# Reading a Basic, Aromatic Binding Site

How does a small protein hold a surface that is both greasy and strongly charged? The site studied here, on a DUF3465 domain-containing protein from an Acetobacteraceae bacterium, sets exposed aromatic rings among many arginines and lysines, with a few acidic residues between them. A binder must cover the rings, offer acids to the bases, and keep its own positive charges out of trouble. Every structure and every verdict below is computed; no experiment stands behind any of them.

Target sequence: MAVEMPANCDNSAFLKEEASNAQNYFQRRAPDMPVHICGEVTRTFPAKKTRSGRHFYFLLNIVPHKAIRIVVNLDEMQNHRPYIRVGDRVEVQGRYYYDNPHSQGVDWTHHGTSQKWGWPGFVAVNGQKFD

Starting binder, a 70-residue minibinder: PPPSDHDVQREYNRGVEAFIERNKDSKSIAELFAEAKAEAARLKAAAGDNNPDTMPTDEEILVLVLRVLQ

The two are predicted to dock like this:
């Protein structure tokens, strides 16, 4: 069965994938997965200008006591840039990566694809979509 | 589009892993860890990359060392 981007928020599917990665990451590098998650913003960090663009980071609480790092490339946003604050409701489609328990997150939260990544993403903040 | 910070970090991780593979039979874990950190810094400097978020962390480098050695 082909891997597909979940059409609706599915925090349970994400948690199953995270659990599998936590069990296996020492043996093999975890494959990137398309994910669709949602929750409440619990922490934001200052945006940083880098060689690859201006990046914004926040923690998204998807179930009690479980937050995941979300990466937004502000220079990829086609319309208005999102303004994200603690307490906002956020829905995300993106690329879930897992290197180890302290280095995981969801990036590619914007339009477009590449040869290695075939799923556009988005960030929706209080119901307003940005990609 | 430009690569994400994660994509760039992965490129350094691949280079560091190759370094560890080349040196694993002649060095202790502590030596591999220290030298792998230096190799990550070298790769980053060679790329002209000033972004601290693309540097492999100590934990990531240790995972790479242990994965190669198992």
């Amino acid at each position: 069965m082909a891997v597909e981007m979940p059409a609706n928020c599915d925090n349970s599917a994400f948690l199953k994938e995270e659990a599998s990665n936590a069990q296996n990451y020492f043996q093999r590098r975890a494959p990137d997965m398309p994910v669709h998650i949602c929750g409440e913003v619990t922490r934001t960090f200052p945006a940083k200008k880098t060689r690859s663009g201006r990046h914004f980071y926040f923690l998204l609480n998807i179930v009690p006591h479980k937050a995941i790092r979300i990466v937004v490339n502000l220079d990829e946003m086609q319309n208005h840039r999102p303004y994200i604050r603690v307490g906002d409701r956020v829905e995300v489609q993106g690329r879930y990566y897992y290197d180890n328990p302290h280095s995981q997150g969801v990036d590619w939260t914007h339009h477009g694809t590449s040869q290695k990544w075939g799923w556009p993403g988005f960030v929706a903040v209080n119901g307003q979509k940005f990609d | 589009p430009p690569p994400s910070d994660h994509d760039v970090q992965r490129e350094y991780n691949r280079g560091v892993e190759a370094f560890i593979e080349r040196n694993k039979d002649s060095k202790s874990i502590a030596e591999l860890f220290a030298e792998a950190k230096a190799e990550a810094a070298r790769l980053k400097a060679a790329a002209g990359d000033n972004n601290p978020d693309t540097m492999p962390t100590d934990e990531e480098i240790l995972v790479l060392v242990l994965r190669v050695l198992q």

## The starting contacts

What does the starting binder already do? Its first helix points Asp7 at the target's Arg95 and Arg10 at the target's Asp32, both as salt bridges. Its third helix lays Val63 and Leu66 against the target's aromatic pair, Tyr25 and Phe26, while Arg67 hydrogen-bonds to the backbone of Tyr25. In the loop before that helix, Asp53 pairs with the target's Lys48. Each step below makes replacements in the running best, the most favorable design so far.

## The Tyr25 and Phe26 patch and its charged surroundings

Say we engineered Arg67Tyr/Gln70Leu into the binder, both at its C-terminal end. Gain, loss, or no real change in predicted binding?

Result: Loss, by prediction, so the running best stays as it was. Arg67 had a hydrogen bond to the target's Tyr25 backbone and lay against Gln27 and Arg29; Gln70 made only marginal contact. The variant's modelled placement is too uncertain to read new contacts. Tyrosine lacks arginine's positive charge and long, flexible reach, which may matter, but the two replacements are not separated.

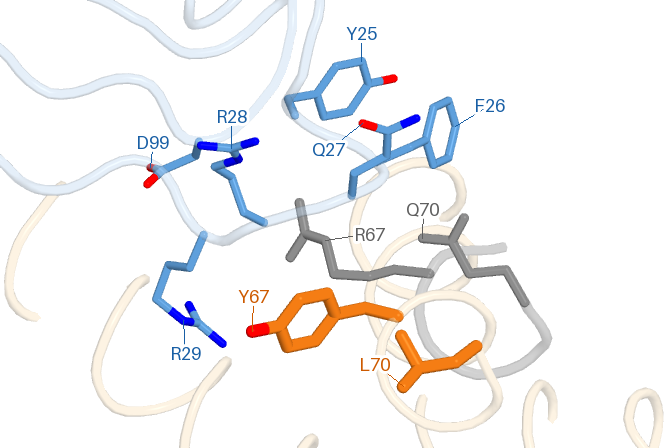
Close-up of Arg67Tyr/Gln70Leu, with the old side chains gray, the new ones orange, and target residues including Tyr25, Phe26 and Arg29 blue. The close-ups each come from a single predicted structure, whose polar contacts are dashed; the text counts only contacts that most of the models share.

Should I expect Arg10Lys/Asp53Asn, one replacement in helix 1 and one in the loop before helix 3, to boost binding?

Result: No, a decline is predicted, and neither replacement is kept. Arg10 had a salt bridge with the target's Asp32 despite sitting near Arg29, and Asp53 had one with Lys48. No dependable placement emerges for the variant. Lysine keeps the positive charge, so charge alone doesn't account for the result at position 10, and the old contacts can't say which replacement matters.

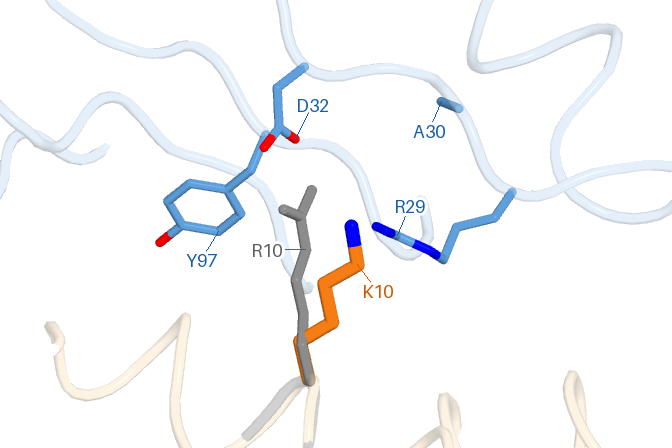
Close-up of Arg10Lys, laid onto the earlier design's pose, near the target's Arg29, Asp32 and Tyr97.

We would like to know whether the Asn13Leu/Pro52Glu/Val63Leu variant, altered in helix 1, the loop and helix 3, should be considered a downgrade from the running best.

Result: No, an upgrade is predicted, and all three replacements carry forward. Leu63 still covers the target's Tyr25 and now reaches Pro101, while its contact with Phe26 drops out. Leu13 and Glu52 touch the target only lightly. Elsewhere, Gln9 gains a hydrogen bond to the target's Ser103. Leucine's larger greasy side chain probably suits this patch better than valine's, though the trio was tested together.

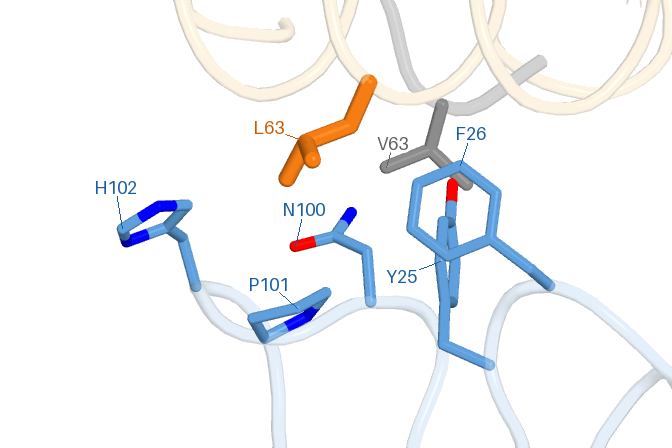
Close-up of Val63Leu beside the target's Tyr25, Phe26, Asn100, Pro101 and His102.

Would Arg14Lys/Leu63Phe, on helices 1 and 3, strengthen how the binder grips the target?

Result: No, the grip is predicted to weaken, and the running best stands. Phe63 actually touches more of the target than Leu63 did, adding Phe26 and His102 to Tyr25 and Pro101. Yet Arg67 loses its hydrogen bond to the Tyr25 backbone, and Gln9 loses Ser103. Lys14 has no steady contact, where Arg14 lay against Arg29. Phenylalanine's bulk may disturb its neighbors, although Arg14Lys could share the blame.

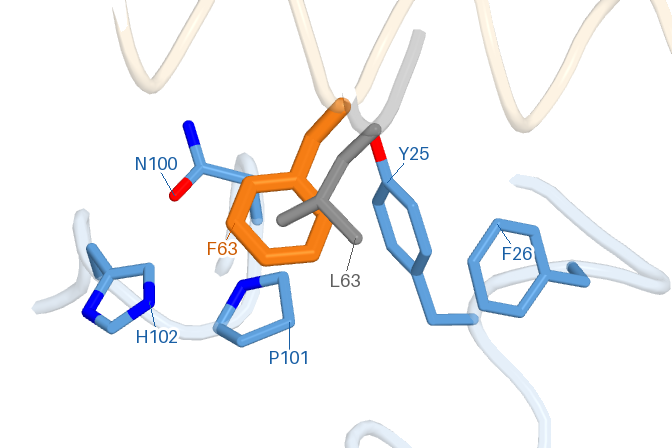
Close-up of Leu63Phe with the target's Tyr25, Phe26, Asn100, Pro101 and His102.

Say we engineered Asp7Glu/Arg67Met into the binder. Gain, loss, or no real change in predicted binding?

Result: Loss, and a large one by prediction; both are dropped. Asp7 had its salt bridge with the target's Arg95, while Arg67 covered Tyr25 and Phe26 and hydrogen-bonded to the Tyr25 backbone. The variant's contacts can't be read with confidence. Glutamate keeps the acid but is longer, so if position 7 contributes, the fit there may depend on size as well as charge.

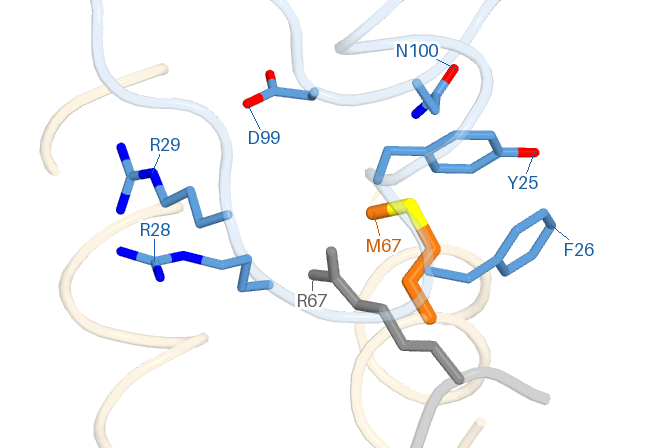
Close-up of Arg67Met near the target's Tyr25, Phe26, Arg28, Arg29, Asp99 and Asn100.

## The third helix and the loop before it

Should I expect Asp53Phe/Leu66Glu, which swaps an acid for a ring in the loop and a greasy residue for an acid on helix 3, to boost binding?

Result: Yes, a boost is predicted, and both replacements join the running best. Phe53 gives up the salt bridge with the target's Lys48 and finds no steady contact of its own. Glu66 still lies against Phe26, as Leu66 did. Ser4 gains a hydrogen bond to the target's Arg95, but Gln9 loses Ser103 again. These mixed changes don't clearly explain the gain.

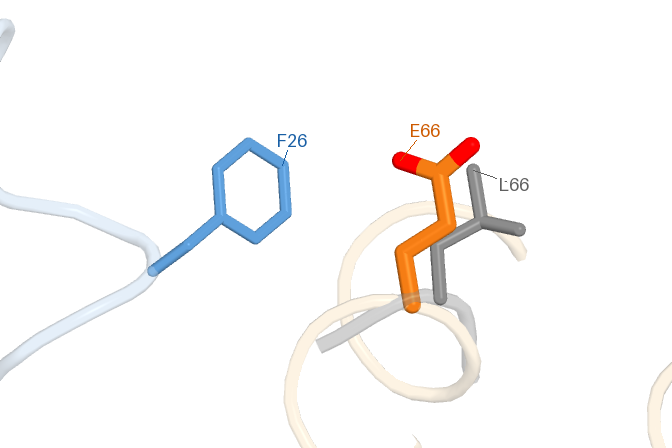
Close-up of Leu66Glu beside the target's Phe26.

We would like to know whether the Leu63Phe/Arg67Ile variant, with both replacements on helix 3, should be considered a downgrade from the running best.

Result: Yes, a severe downgrade is predicted, and the running best is unchanged. Leu63 had been resting on the target's Tyr25, Asn100 and Pro101, and Arg67 on Tyr25 and Phe26. No reliable new arrangement is available. Isoleucine is shorter than arginine and uncharged, so it may cover the aromatic pair less well, but Phe63 arrived with it.

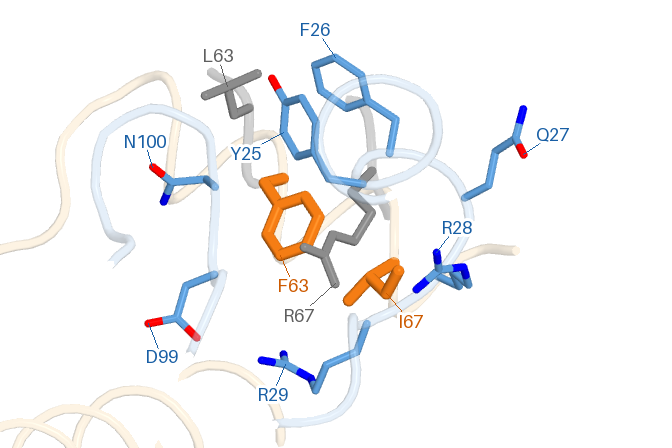
Close-up of Leu63Phe/Arg67Ile near the target's Tyr25, Phe26, Arg29, Asp99 and Asn100.

Would Glu60Asp/Leu64Arg, again on helix 3, strengthen how the binder grips the target?

Result: No, a weaker grip is predicted, and neither is kept. Asp60 preserves the hydrogen bond to the target's Asn100. Arg64 gains a salt bridge with Asp99, and its backbone hydrogen-bonds to Tyr25, where Leu64 had only light contact. But the binder's His6 and Arg10 both lose their bonds to that same Asp99. The new arginine may simply compete for an acid already in use.

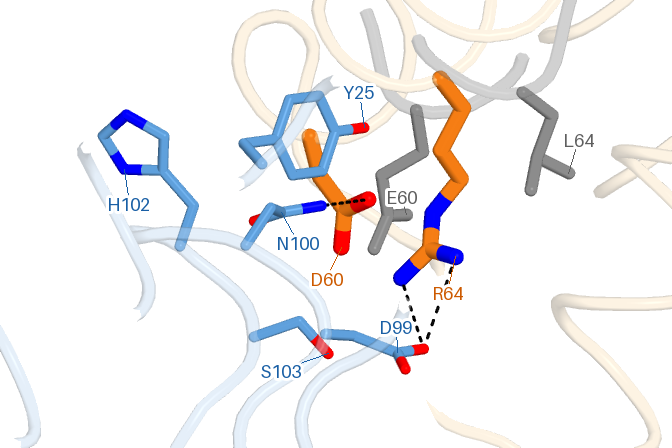
Close-up of Glu60Asp/Leu64Arg near the target's Tyr25, Asp99, Asn100, His102 and Ser103.

Say we engineered Pro3Leu/Glu60Tyr/Arg67Leu into the binder, touching its N-terminal loop and helix 3. Gain, loss, or no real change in predicted binding?

Result: Loss, predicted to be large, so none carries forward. Pro3 had only slight contact with the target's Ser52, whereas Glu60 hydrogen-bonded to Asn100 and Arg67 covered Tyr25 and Phe26. The variant has no trustworthy modelled placement. Leucine lacks arginine's length and charge, a plausible handicap at position 67, but three replacements at once leave the cause open.

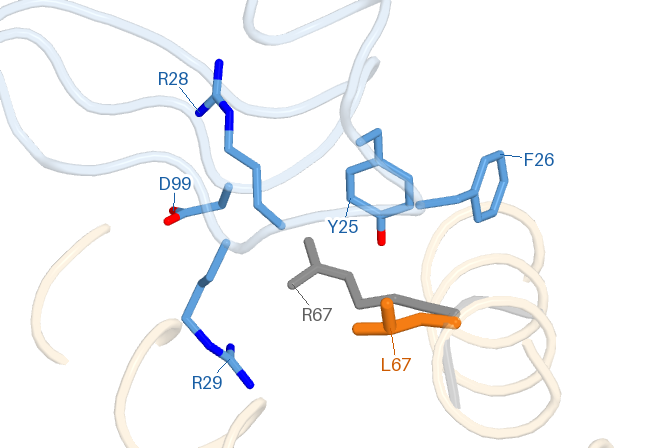
Close-up of Arg67Leu, laid onto the earlier design's pose, near the target's Tyr25, Phe26, Arg28, Arg29 and Asp99.

Should I expect Asp7Gln/Glu52His/Glu66Asp, which alters three acidic positions, to boost binding?

Result: No, expect a steep decline, according to the prediction; the running best remains. Asp7 had the salt bridge with the target's Arg95, Glu52 lay against Thr50 and Arg51 and hydrogen-bonded to the Arg51 backbone, and Glu66 covered Phe26. What replaces those contacts is unclear. Glutamine carries no charge to pair with Arg95, which may contribute, but the set can't be untangled.

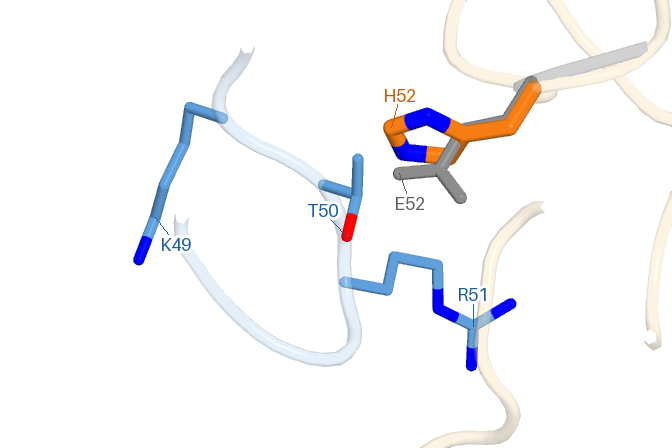
Close-up of Glu52His, laid onto the earlier design's pose, near the target's Lys49, Thr50 and Arg51.

## The first helix and its partners

We would like to know whether the Val8Tyr/Glu52Pro variant, which changes helix 1 and returns the loop to its original proline, should be considered a downgrade from the running best.

Result: No, an upgrade is predicted, and both replacements are retained. Tyr8, like Val8, has no steady target contact, and Pro52 gives up most of what Glu52 held around Thr50 and Arg51. The visible gain is elsewhere: the binder's Pro1 now rests on the target's Trp108, His110 and Gly112. Greasy proline against aromatic residues may help, but how the replacements bring this about is not evident.

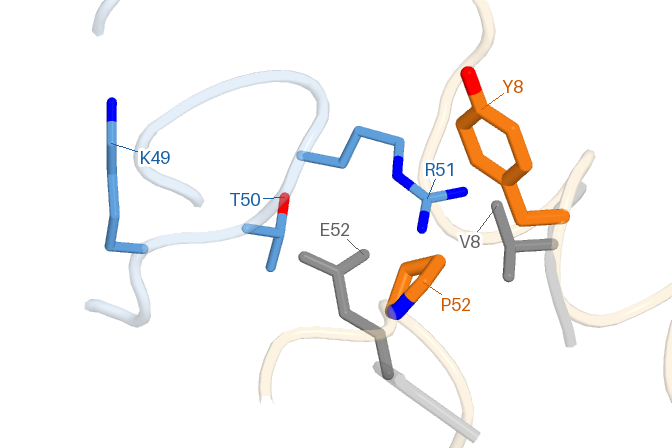
Close-up of Glu52Pro/Val8Tyr near the target's Lys49, Thr50 and Arg51.

Would Tyr8Phe/Glu17Ile/Glu66Pro, two replacements on helix 1 and one on helix 3, strengthen how the binder grips the target?

Result: No, the grip is predicted to weaken greatly, and all three are dropped. Phe8 does find the target's Ser52. Against that, Ile17 loses the salt bridge Glu17 had with Arg29, and Pro66 loses contact with Phe26. Leu63, Arg67 and Gln70 also lose contacts. Uncharged isoleucine can't answer Arg29, one likely part of a loss that remains shared.

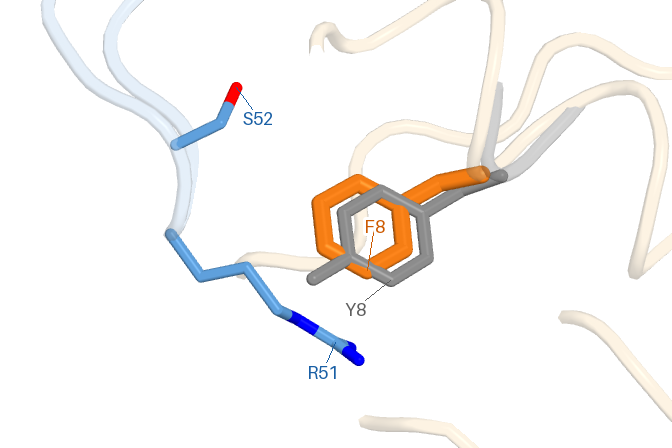
Close-up of Tyr8Phe near the target's Arg51 and Ser52.

Say we engineered Arg10Lys/Leu63Ala into the binder, on helices 1 and 3. Gain, loss, or no real change in predicted binding?

Result: Loss, again large by prediction, and the running best holds. Arg10 had its salt bridge with the target's Asp32, and Leu63 covered Tyr25, Asn100 and Pro101. The replacement contacts can't be modelled dependably. Alanine is much smaller than leucine and probably leaves that patch less covered, though Arg10Lys is present too.

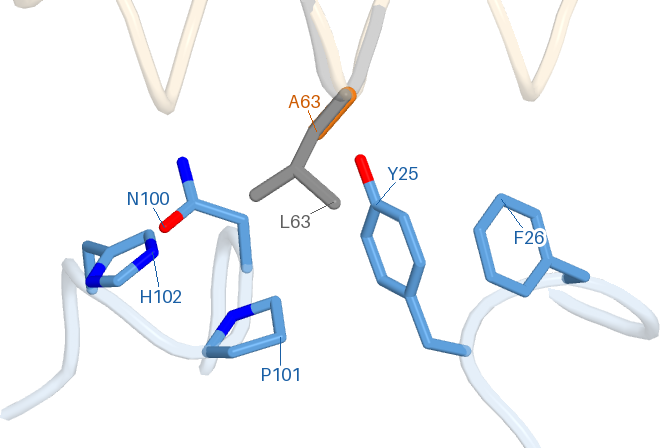
Close-up of Leu63Ala, laid onto the earlier design's pose, near the target's Tyr25, Phe26, Asn100, Pro101 and His102.

Should I expect Asp5Leu/Arg67Met, at the start of helix 1 and near the end of helix 3, to boost binding?

Result: No, a sharp decline is predicted, and neither is adopted. Asp5 had hydrogen bonds to the target's Thr50 and Ser52; Leu5 keeps only contact with His55. Met67 still covers Tyr25 and Phe26 but loses Arg67's hydrogen bond to the Tyr25 backbone. Leucine's side chain can't hydrogen-bond, which plausibly costs something at this polar spot, but the two replacements share the result.

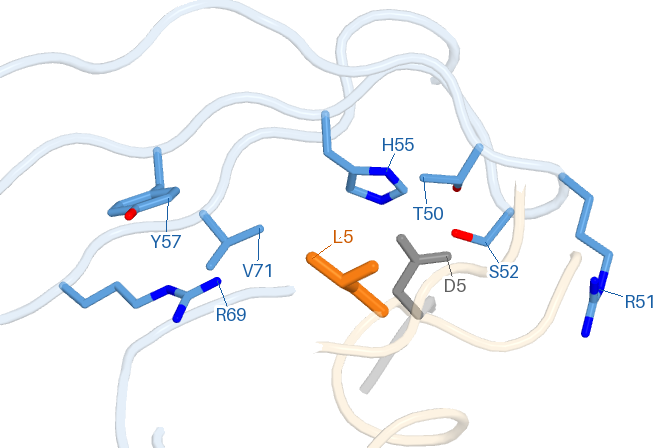
Close-up of Asp5Leu near the target's Thr50, Arg51, Ser52, His55 and Tyr57.

We would like to know whether the Glu17Lys/Leu64Tyr variant, on helices 1 and 3, should be considered a downgrade from the running best.

Result: Yes, a downgrade is predicted, so the running best stays. Tyr64 gains a hydrogen bond to the target's Asn100, where Leu64 only grazed Tyr25. Lys17, however, has no steady contact in place of Glu17's salt bridge with Arg29. Swapping an acid for a base near an arginine is probably unfavorable, although Leu64Tyr is not cleared.

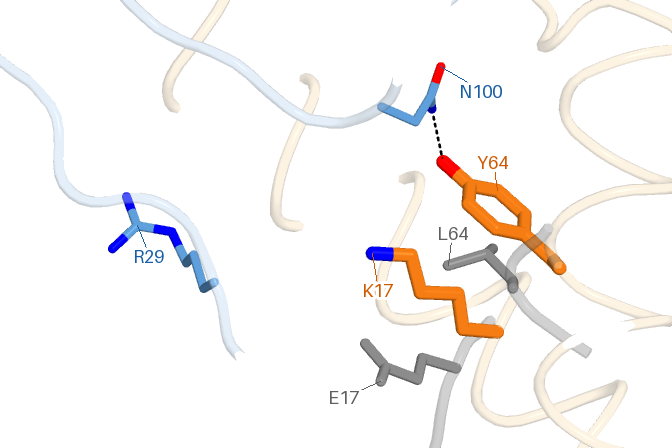
Close-up of Leu64Tyr/Glu17Lys near the target's Arg29 and Asn100.

Would Asp5Ser/Pro52Lys, in helix 1 and the loop, strengthen how the binder grips the target?

Result: No, a much weaker grip is predicted, and the running best is kept. Asp5 had been bonded to the target's Thr50 and Ser52 and also touched His55, while Pro52 lightly met Arg51. The variant's pose is too uncertain to compare. Lysine would bring positive charge towards Arg51, a likely clash of like charges, but Asp5Ser may matter as much.

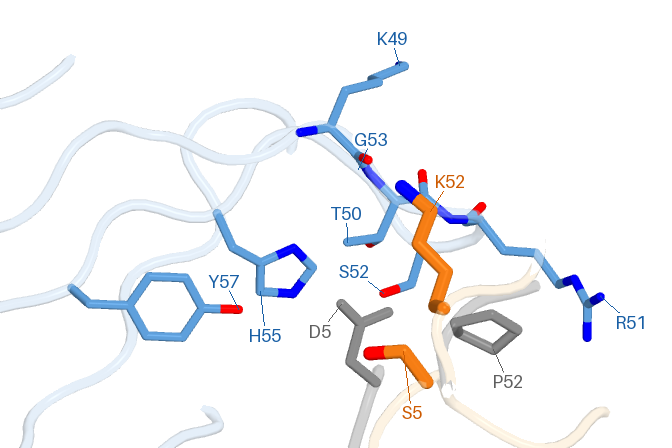
Close-up of Asp5Ser/Pro52Lys, laid onto the earlier design's pose, near the target's Thr50, Arg51, Ser52, His55 and Tyr57.

Say we engineered Val16Ile/Lys27Ala into the binder, one on helix 1 and one in the loop after it. Gain, loss, or no real change in predicted binding?

Result: Gain, by prediction, and both replacements enter the running best. Neither position has steady target contact before or after. Nearby on helix 1, Asp5's backbone gains a hydrogen bond to the target's His55, and Leu13 now rests on Asp99. The contacts don't show how the replacements lead to these changes.

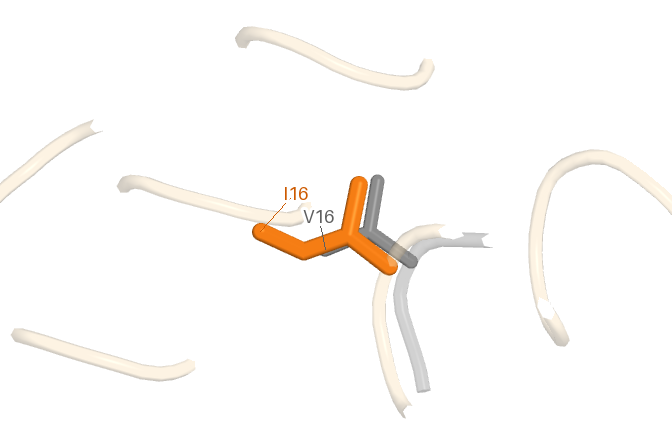
Close-up of Val16Ile, with no target residue close enough to be drawn.

Should I expect Glu59Trp/Glu66Gly/Arg67Glu, all on helix 3, to boost binding?

Result: No, expect a large decline, as computed; none is kept. Trp59 reaches the target's Tyr25, Asn100 and Pro101, whereas Glu59 touched His102. But Gly66 and Glu67 have no steady contact, so the cover that Glu66 and Arg67 gave Phe26 is gone. Glycine has no side chain to provide it, a probable part of the joint loss.

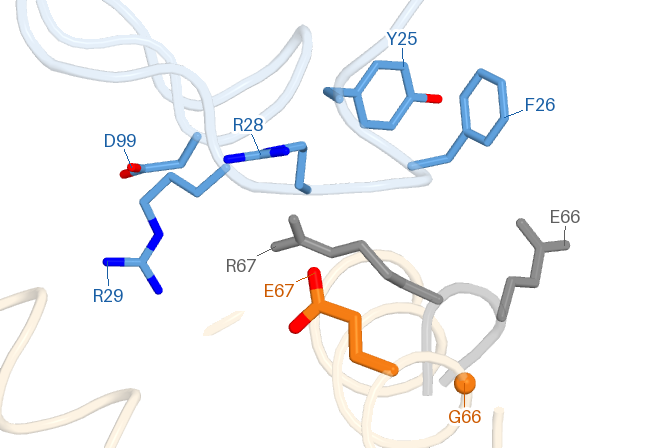
Close-up of Arg67Glu/Glu66Gly near the target's Tyr25, Phe26, Arg28, Arg29 and Asp99.

We would like to know whether the Glu11Arg/Glu59Asp variant, on helices 1 and 3, should be considered a downgrade from the running best.

Result: Yes, a severe downgrade is predicted, and the running best is unchanged. Glu11 had no steady target contact, while Glu59 lay against the target's His102. The new contacts are not dependable. Aspartate is shorter than glutamate and may not reach His102 as well, but the effect of reversing the charge at position 11 can't be separated.

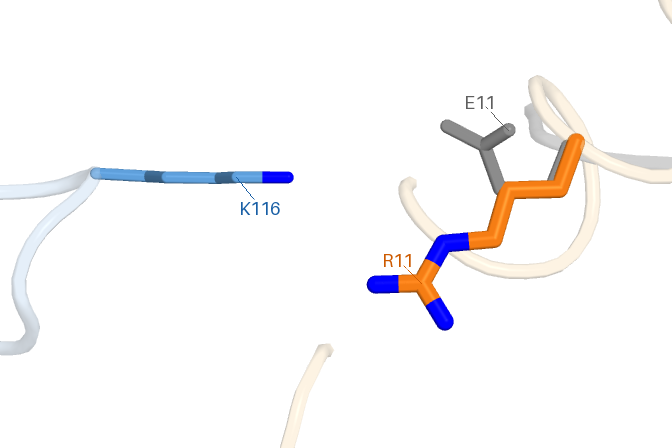
Close-up of Glu11Arg near the target's Lys116.

## The final design

Which design is the overall best? It is the one reached with Val16Ile/Lys27Ala, predicted to be far better than the start. It differs from the start by Val8Tyr, Asn13Leu, Val16Ile, Lys27Ala, Asp53Phe, Val63Leu and Leu66Glu; position 52 is proline again.

Final binder sequence: PPPSDHDYQREYLRGIEAFIERNKDSASIAELFAEAKAEAARLKAAAGDNNPFTMPTDEEILLLVERVLQ

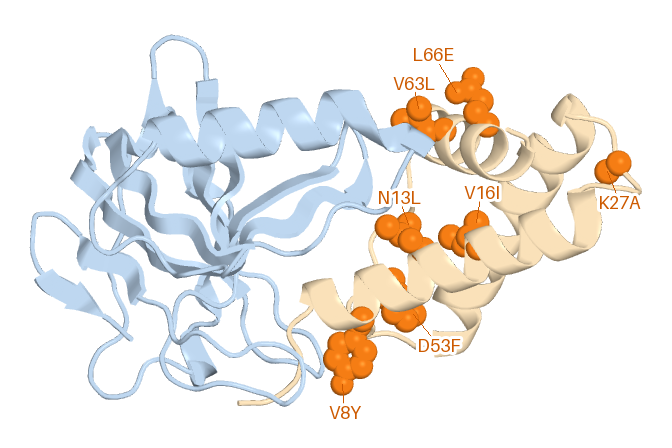
The whole final complex, with the target pale blue, the binder pale orange, and side chains that differ from the start as orange spheres.

## What this target wants from a binder

Which positions carry the modelled interface? On helix 1, the predictions favor acids at 5, 7 and 17, facing the target's Thr50 and Ser52, Arg95, and Arg29 respectively. Every replacement tried there sits in a losing set, including glutamate at 7, so size may count as well as charge. Arginine at 10, paired with the target's Asp32, is also favored over lysine, though both lysine variants carried a second replacement.

What should helix 3 offer? Leucine at 63 is favored for the patch around the target's Tyr25 and Pro101: valine gave way to it, while alanine and phenylalanine appear only in losing sets. Arginine at 67 looks valuable, since tyrosine, methionine, isoleucine, leucine and glutamate all fail there, always in company. Glutamate at 66 keeps contact with Phe26; aspartate, proline and glycine fare worse in their combinations. Glutamates at 59 and 60 are also best left alone on this evidence.

What should be avoided? The predictions give reason to be wary of adding positive charge near the target's Arg29 or Arg51, trimming side chains that cover the aromatic pair, and counting contacts as though more were always better. Phe63, Arg64 and Trp59 all gain contacts within losing variants. Nor is every salt bridge essential: the one from Asp53 to the target's Lys48 disappears in a variant predicted to improve. Finally, positions without direct contact deserve attention, because Val16Ile/Lys27Ala is predicted to help for reasons the contacts leave open.